The target was the sulfur carrier subunit of bacterial molybdopterin synthase: MRIEIKCFATLAHYAPAEGVLDVEEGTRVEEVIALLQIPADEVKIRFINGVHVQPEAVLSSGDRLGLFPAVGGG

The starting binder was an antibody Fv: VH: QVQLVESGGGVVKPGGSLRVSCVVSGFTISNTLMHWVRQAPGKGLEWVSSILVVDGDTNYAESVKGRFTISRDNAKNSLYLQMNSLRAEDTAVYYCARNIFMIPKEITDNPWGQGTLVTVSS VL: QAVVTQPPSVSGAPGQRVIISCTGSGSNVGALDDVHWYQQLPGTAPKLLIYGNNKRLSGVPDRFSGSKSGTSASLAITGLQAEDEADYYCQSDDSNMRLVFGGGTKLTVL

Predicted complex (target, then binder):
């Protein structure tokens, strides 16, 4: 399945260049974080389609995943 | 139905202060990324400030940093911009906006308000 | 700070096709993110037309379409009508929660 992903602030350089990622059905947010080689402790806030979620949340095809660090006045 | 309604604009002298407000209905600001954008008369759109409302992290355009403060009141579902040490170049229509990526899959309403005019005149 | 660039003006006759370009600076990651398009009629607030490069806001006619390739994005308007005469802005985000706007393109319908 294909998802959209956007990484904010200090996480931006981990994101795929085209902002899309192909993953297996049933993939969790924490597994995507690992696939992108983002240290888990660098991700403070996760959103699926504008809804705050926990790392264990399961993604669906076409979901928009947003990842935020501890964002200080950047 | 989503609505963002800005208010509090007016005429103020250089060096003065003004607070503009944005009252939101149709979604809860507490879990989203909100922005202030301005447009000077006859000019383009200029980003002013952002707040990630869930944890209160903010950012500002260099031209307003140290003078402007973005804030919110989650109980009133409202966004604010406190503008201090105002200059003539701050004259603009001020819009509040929801970040597009933070909107659910299908967008059915414009993510911007109608704006409020701030005029800084000597 | 990221920069996106638009032509200052474009024109077309009724029924024709016009394209408005939006080009990002290649050194900033934010300039390569999704592009959104706004229409601004004189004296009004900007209205979202296209989001996520190619998705139309509900109620926007299908004669408006968007595309993105690399650091460049385009808004295409087919079947041009007099009511399309407006300013058009592209917008992307950068990595610091900033919105990055193009300078705007004035569309004139001849």
């Amino acid at each position: 399945m294909r998802i959209e992903i956007k990484c904010f602030a200090t996480l931006a350089h981990y994101a795929p260049a085209e902002g899309v990622l192909d993953v297996e059905e049933g993939t969790r947010v924490e597994e995507v974080i690992a696939l992108l080689q983002i240290p888990a402790d660098e991700v403070k806030i996760r959103f699926i389609n504008g809804v705050h979620v926990q790392p264990e949340a399961v993604l669906s095809s076409g979901d928009r995943l947003g990842l935020f660090p501890a964002v200080g006045g950047g | 139905q989503v609505q963002l309604v800005e208010s509090g604009g007016g005429v103020v002298k250089p060096g003065g202060s003004l607070r503009v407000s944005c009252v939101v209905s149709g979604f809860t600001i507490s879990n989203t990324l909100m922005h202030w954008v301005r447009q000077a008369p006859g000019k383009g759109l200029e980003w002013v400030s952002s707040i990630l409302v869930v944890d209160g992290d903010t950012n500002y355009a260099e031209s307003v940093k140290g003078r402007f403060t973005i804030s919110r009141d989650n109980a009133k579902n409202s966004l604010y911009l406190q503008m201090n040490s105002l200059r003539a170049e701050d004259t603009a229509v001020y819009y509040c906006a929801r970040n597009i990526f933070m909107i659910p899959k299908e967008i059915t309403d414009n993510p911007w308000g109608q704006g409020t005019l701030v005029t800084v005149s000597s | 700070q990221a920069v996106v660039t638009q032509p200052p003006s474009v024109s077309g006759a009724p029924g024709q096709r016009v394209i408005i370009s939006c080009t990002g600076s290649g050194s900033n990651v934010g300039a390569l993110d999704d592009v959104h398009w706004y229409q601004q009629l004189p004296g009004t607030a900007p209205k979202l037309l296209i989001y996520g490069n190619n998705k139309r806001l509900s109620g926007v006619p299908d004669r408006f379409s968007g595309s993105k390739s690399g650091t460049s994005a385009s808004l295409a308007i087919t079947g041009l009508q007099a009511e399309d005469e407006a300013d058009y802005y592209c917008q992307s985000d950068d990595s610091n929660m900033r919105l990055v706007f193009g300078g705007g393109t004035k569309l004139t319908v001849l």

The site was a stretch of β-sheet with neighbouring loops, offering hydrophobic Phe8, Ile45, Phe47 and Phe68 alongside charged Glu4, Lys6 and Arg64. Binder residues here carry VH or VL, numbered sequentially along each chain; all others are the target's. Nothing was measured experimentally: the structures and binding effects are all computational predictions.

## Variant 1

Predicted affinity for the VH D57L, VL S95N variant stayed about the same. In CDR-H2, leucine lay against Pro69 where aspartate had met Val71. In CDR-L3, asparagine kept serine's backbone hydrogen bond to Ala9 and also reached Ala12. The starting design remained the baseline.

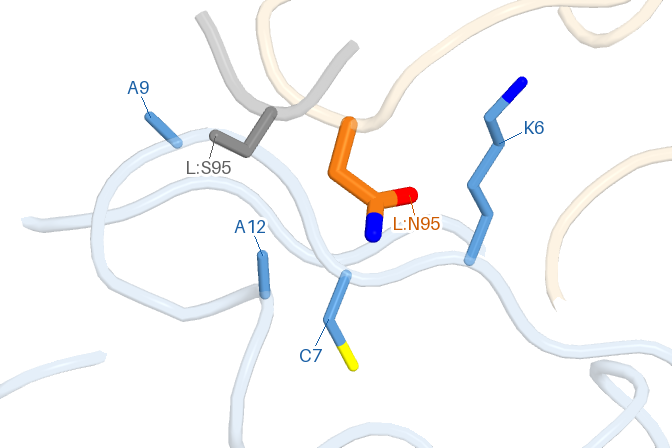
VL S95N is shown with Lys6, Cys7, Ala9 and Ala12, with old side chains gray, new ones orange and target residues blue. Throughout, dashed lines are the polar contacts of just the one model drawn; the discussion ignores those that don't recur across predictions.

## Variant 2

The VH L33K and VH N59V changes sharply decreased predicted affinity. VH Leu33 had only grazed Phe8, and VH Asn59 had no stable partner. The variant could not be placed reliably, so the cause was uncertain, though a charge beside an aromatic patch may have been costly.

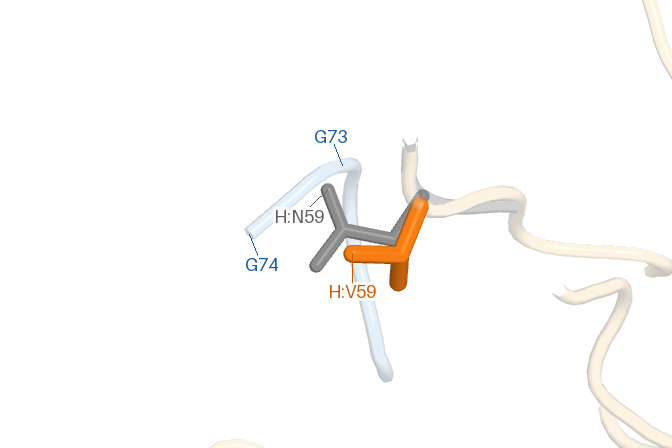
VH N59V is overlaid on the earlier pose near Gly73 and Gly74.

## Variant 3

The VL D93E, VL R98T form was predicted to grip about as tightly. The longer glutamate preserved CDR-L3's salt bridge to Lys6, suggesting some latitude in the acid's length. Neither residue at VL 98 made lasting contact.

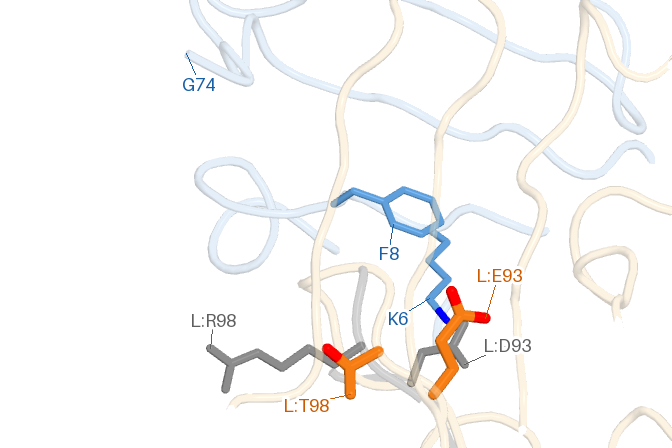
VL D93E and R98T appear with Lys6, Phe8 and Gly74.

## Variant 4

With VH M102E and VL R98P, modelled affinity fell steeply. VH Met102, in CDR-H3, had rested on Phe47 and Phe68, an unwelcoming setting for a carboxylate. Proline might also have distorted CDR-L3, and no dependable pose emerged to clarify matters.

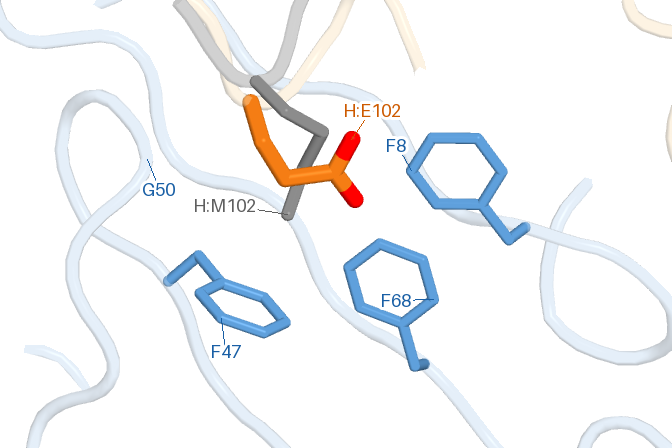
VH M102E is shown with Phe8, Phe47, Gly50 and Phe68.

## Variant 5

Predicted affinity for the VL L32F, VL R98V variant was essentially unchanged. VL Leu32, in CDR-L1, had just brushed Ala17, and neither replacement engaged the target consistently. Both positions seemed peripheral.

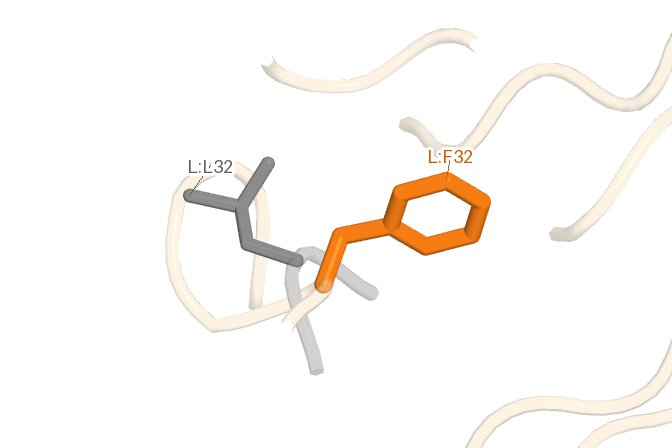
VL L32F is shown with no target residue close enough to draw.

## Variant 6

The VH F101P and VL D93L changes greatly decreased computed affinity, leaving no trustworthy pose. VH Phe101 had spread its ring across Lys6, Arg64, Leu65 and Gly66, while VL Asp93 had paired with Lys6. Losing either the ring or the charge could have been responsible.

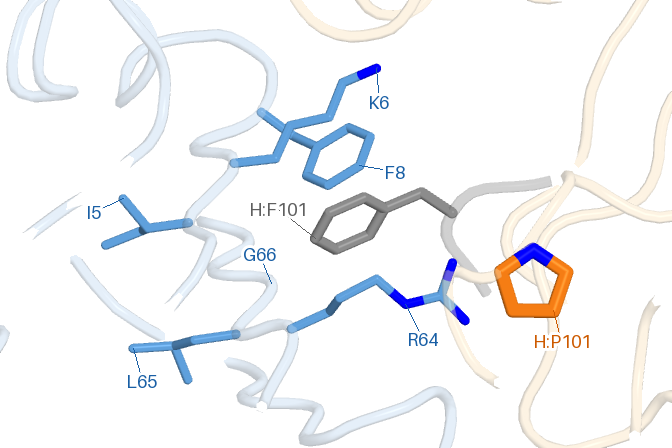
VH F101P is overlaid on the earlier pose with Ile5, Lys6, Phe8 and Arg64 to Gly66.

## Variant 7

The VL L32N, VL D33T form was expected to hold on about as tightly. Asparagine skimmed Ala15 to Ala17, and threonine gave up VL Asp33's salt bridge to Lys6. That bridge appeared dispensable, perhaps because VL Asp93 was also available to the lysine.

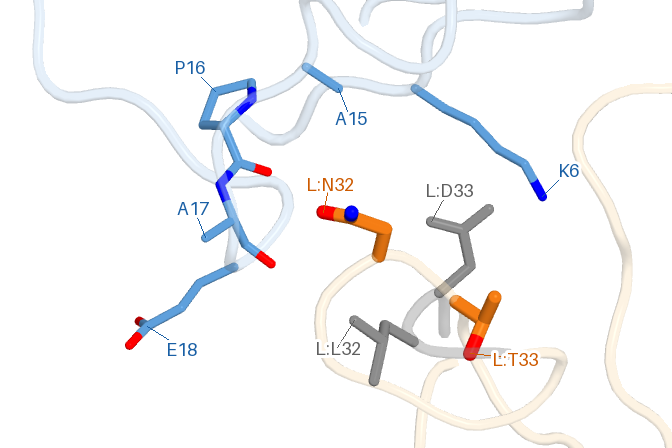
VL L32N and D33T appear with Lys6 and Ala15 to Glu18.

## Variant 8

After VH L52A and VH F101N, predicted affinity fell. Both edits shrank hydrophobic side chains, the leucine that had met Phe68 and the ring over Gly66. Lost packing was a plausible cause, although the variant's placement was uncertain.

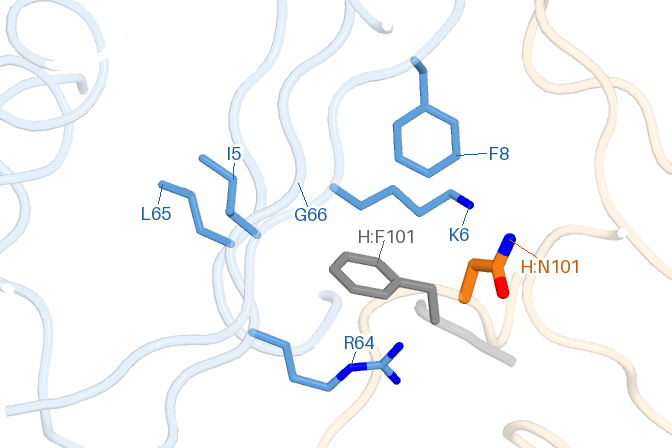
VH F101N is shown with Ile5, Lys6, Phe8 and Arg64 to Gly66.

## Variant 9

Computed affinity for the VH D57L, VL N96R variant stayed roughly level. This time leucine only grazed Ala9, while VH Asp55 took over Val71. Arginine, like the asparagine before it, scarcely reached Ala9, so neither edit supplied a firm contact.

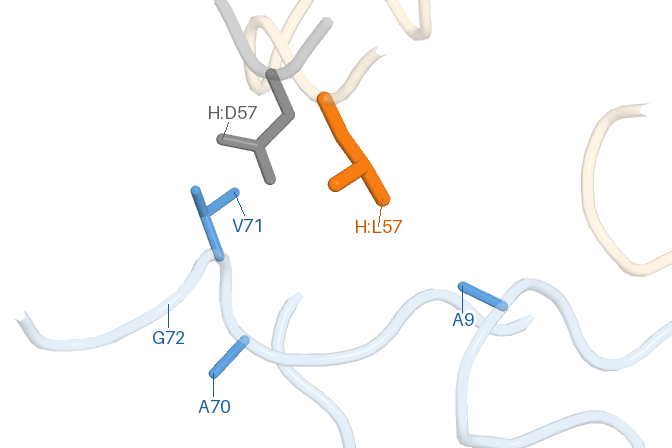
VH D57L is shown with Ala9, Ala70, Val71 and Gly72.

## Variant 10

The VH V54I and VH F101W changes increased predicted affinity. Isoleucine kept valine's contact with Ile45 and extended to His52. Tryptophan covered the same residues as phenylalanine and added a backbone hydrogen bond to Arg64.

The pose shifted, breaking the salt bridges from VL Asp33 to Lys6 and VL Lys55 to Glu4. Fuller packing and the new bond apparently outweighed that loss, though neither edit could be credited alone. Both were carried forward as the new baseline.

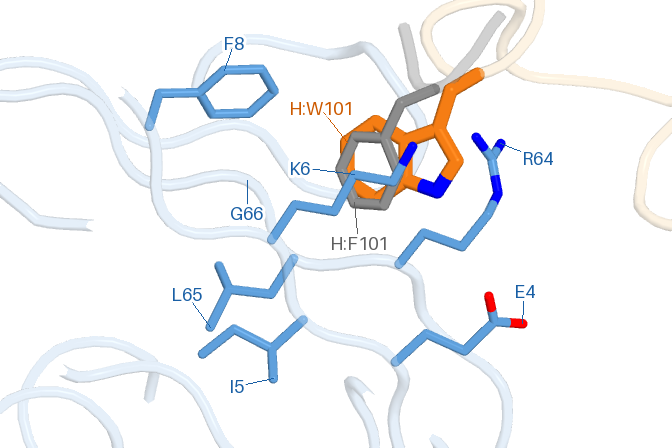
VH F101W is shown with Glu4 to Lys6, Phe8 and Arg64 to Gly66.

## Variant 11

The VH I103A, VL M97G form was predicted to grip less tightly. Alanine retained the backbone hydrogen bond to Arg64, but glycine lost VL Met97's packing on Phe68 and merely brushed Phe8. VH Trp101 also slipped off Gly66. VH Met102 picked up Phe68, apparently without making up the difference.

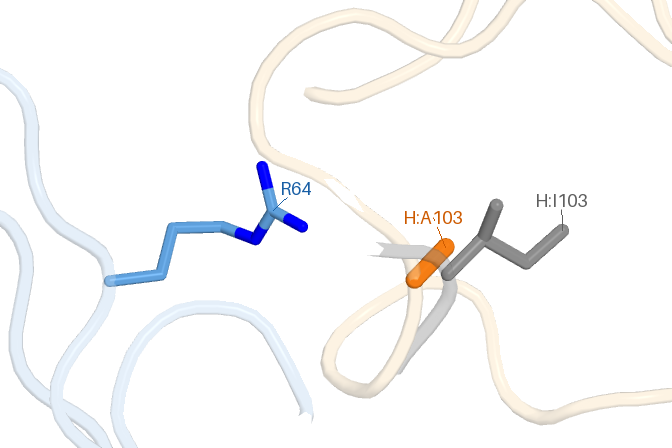
VH I103A is shown beside Arg64.

## Variant 12

With VH N31P and VL M97G, modelled affinity fell. In CDR-H1, proline settled against His52, whereas asparagine had skimmed Phe47 and Gly50. The binder shifted, gaining contacts with Val71 but taking VH Leu52 off Phe47 and Phe68, and VH Ile54 off His52. Glycine again abandoned Phe68; two setbacks sharing that edit suggested, without proving, that the methionine mattered.

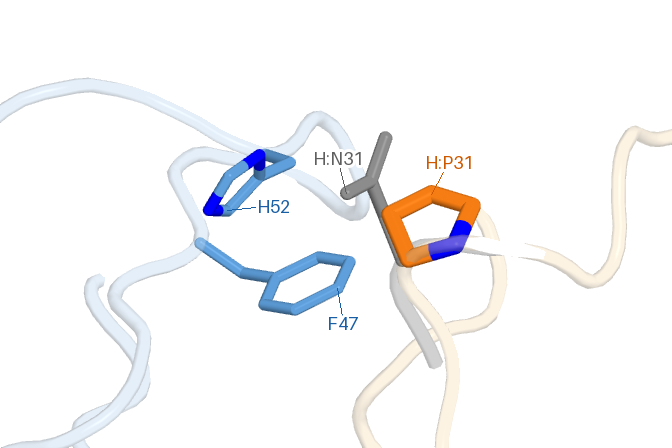
VH N31P appears with Phe47 and His52, the old binder overlaid on the new pose.

## Variant 13

Predicted affinity for the VL L32N, VL D94E variant went down. Asparagine gained packing on Ala17 and a hydrogen bond to the Glu18 backbone, while the acid at VL 94 traded a faint contact with Phe8 for one with Lys6. These contacts did not explain the decline.

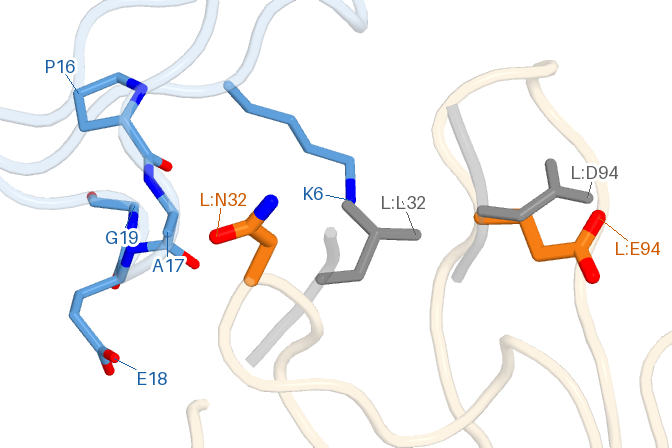
VL L32N and D94E appear with Lys6 and Pro16 to Gly19.

## Variant 14

The VL D33N and VL S95G changes decreased computed affinity. Aspartate had only brushed Glu18 and Gly19 in this baseline, and asparagine brushed Lys6 instead. Glycine kept the backbone bond to Ala9. No clear contact was lost, though glycine may have loosened CDR-L3.

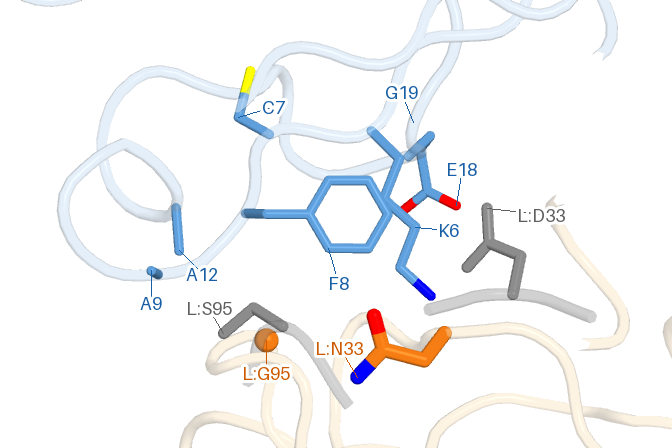
VL S95G and D33N appear with Lys6 to Ala9, Ala12, Glu18 and Gly19.

## Variant 15

The VH D55Y, VH W101G form was predicted to grip far less tightly, and its pose was unresolved. Tyrosine added bulk where aspartate had met Ile45, and glycine removed the ring spanning Lys6 and Arg64 to Gly66. Every variant lacking a ring at VH 101 had fared worse, although each carried a second edit.

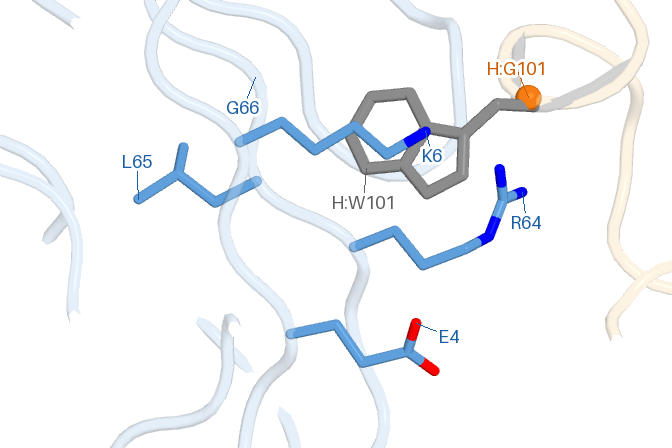
VH W101G is overlaid on the earlier pose with Glu4, Lys6 and Arg64 to Gly66.

## Variant 16

With VH D57M and VL G30K, predicted affinity rose. Methionine lay against both Pro69 and Val71, where aspartate had reached only Val71, and VL Met97 gained Phe8. In CDR-L1, glycine had grazed Ala17, while lysine found no lasting partner. Methionine's flexible reach may have achieved what branched leucine had not, but the baseline and accompanying edit also differed. Both edits were kept.

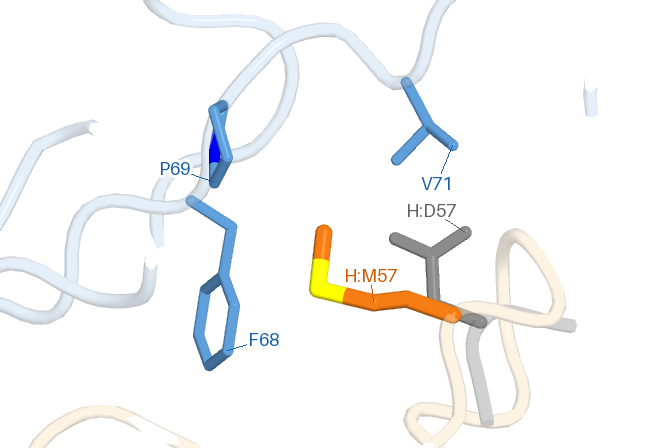
VH D57M is shown with Phe68, Pro69 and Val71.

## The final design

The best design combined VH V54I, D57M and F101W with VL G30K: VH: QVQLVESGGGVVKPGGSLRVSCVVSGFTISNTLMHWVRQAPGKGLEWVSSILVIDGMTNYAESVKGRFTISRDNAKNSLYLQMNSLRAEDTAVYYCARNIWMIPKEITDNPWGQGTLVTVSS VL: QAVVTQPPSVSGAPGQRVIISCTGSGSNVKALDDVHWYQQLPGTAPKLLIYGNNKRLSGVPDRFSGSKSGTSASLAITGLQAEDEADYYCQSDDSNMRLVFGGGTKLTVL

Its predicted binding was far better than the start's, with moderate confidence in the modelled interface.

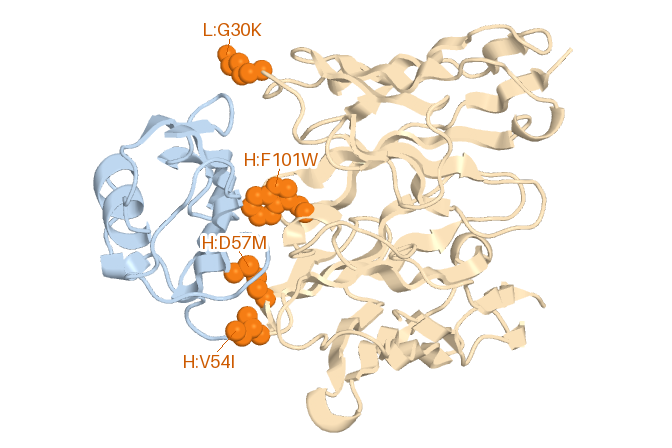
The final complex is shown with the target pale blue, the binder pale orange and the changed side chains as orange spheres.

The predictions favored a large aromatic at VH 101, lying across Lys6 and Arg64 to Gly66, with backbone hydrogen bonds to Arg64 from VH 101 and 103. They also favored hydrophobic cover for the target's phenylalanines: VH Leu52 on Phe47 and Phe68, VH Met102 on Phe47, and VL Met97 on Phe8 and Phe68. VH Ile54 extended that cover to Ile45 and His52, and VH Met57 to Pro69 and Val71.

On the polar side, either acid at VL 93 suited Lys6. The VL Asp33 salt bridge, present again in the final model, seemed less essential. VL 95 held Ala9 through its backbone, with serine or asparagine tolerated.

With the caveat that every edit came in a pair, the predictions argued against removing the ring at VH 101, trimming VH Leu52 or VL Met97, and placing charge against the phenylalanines at VH 33 or 102.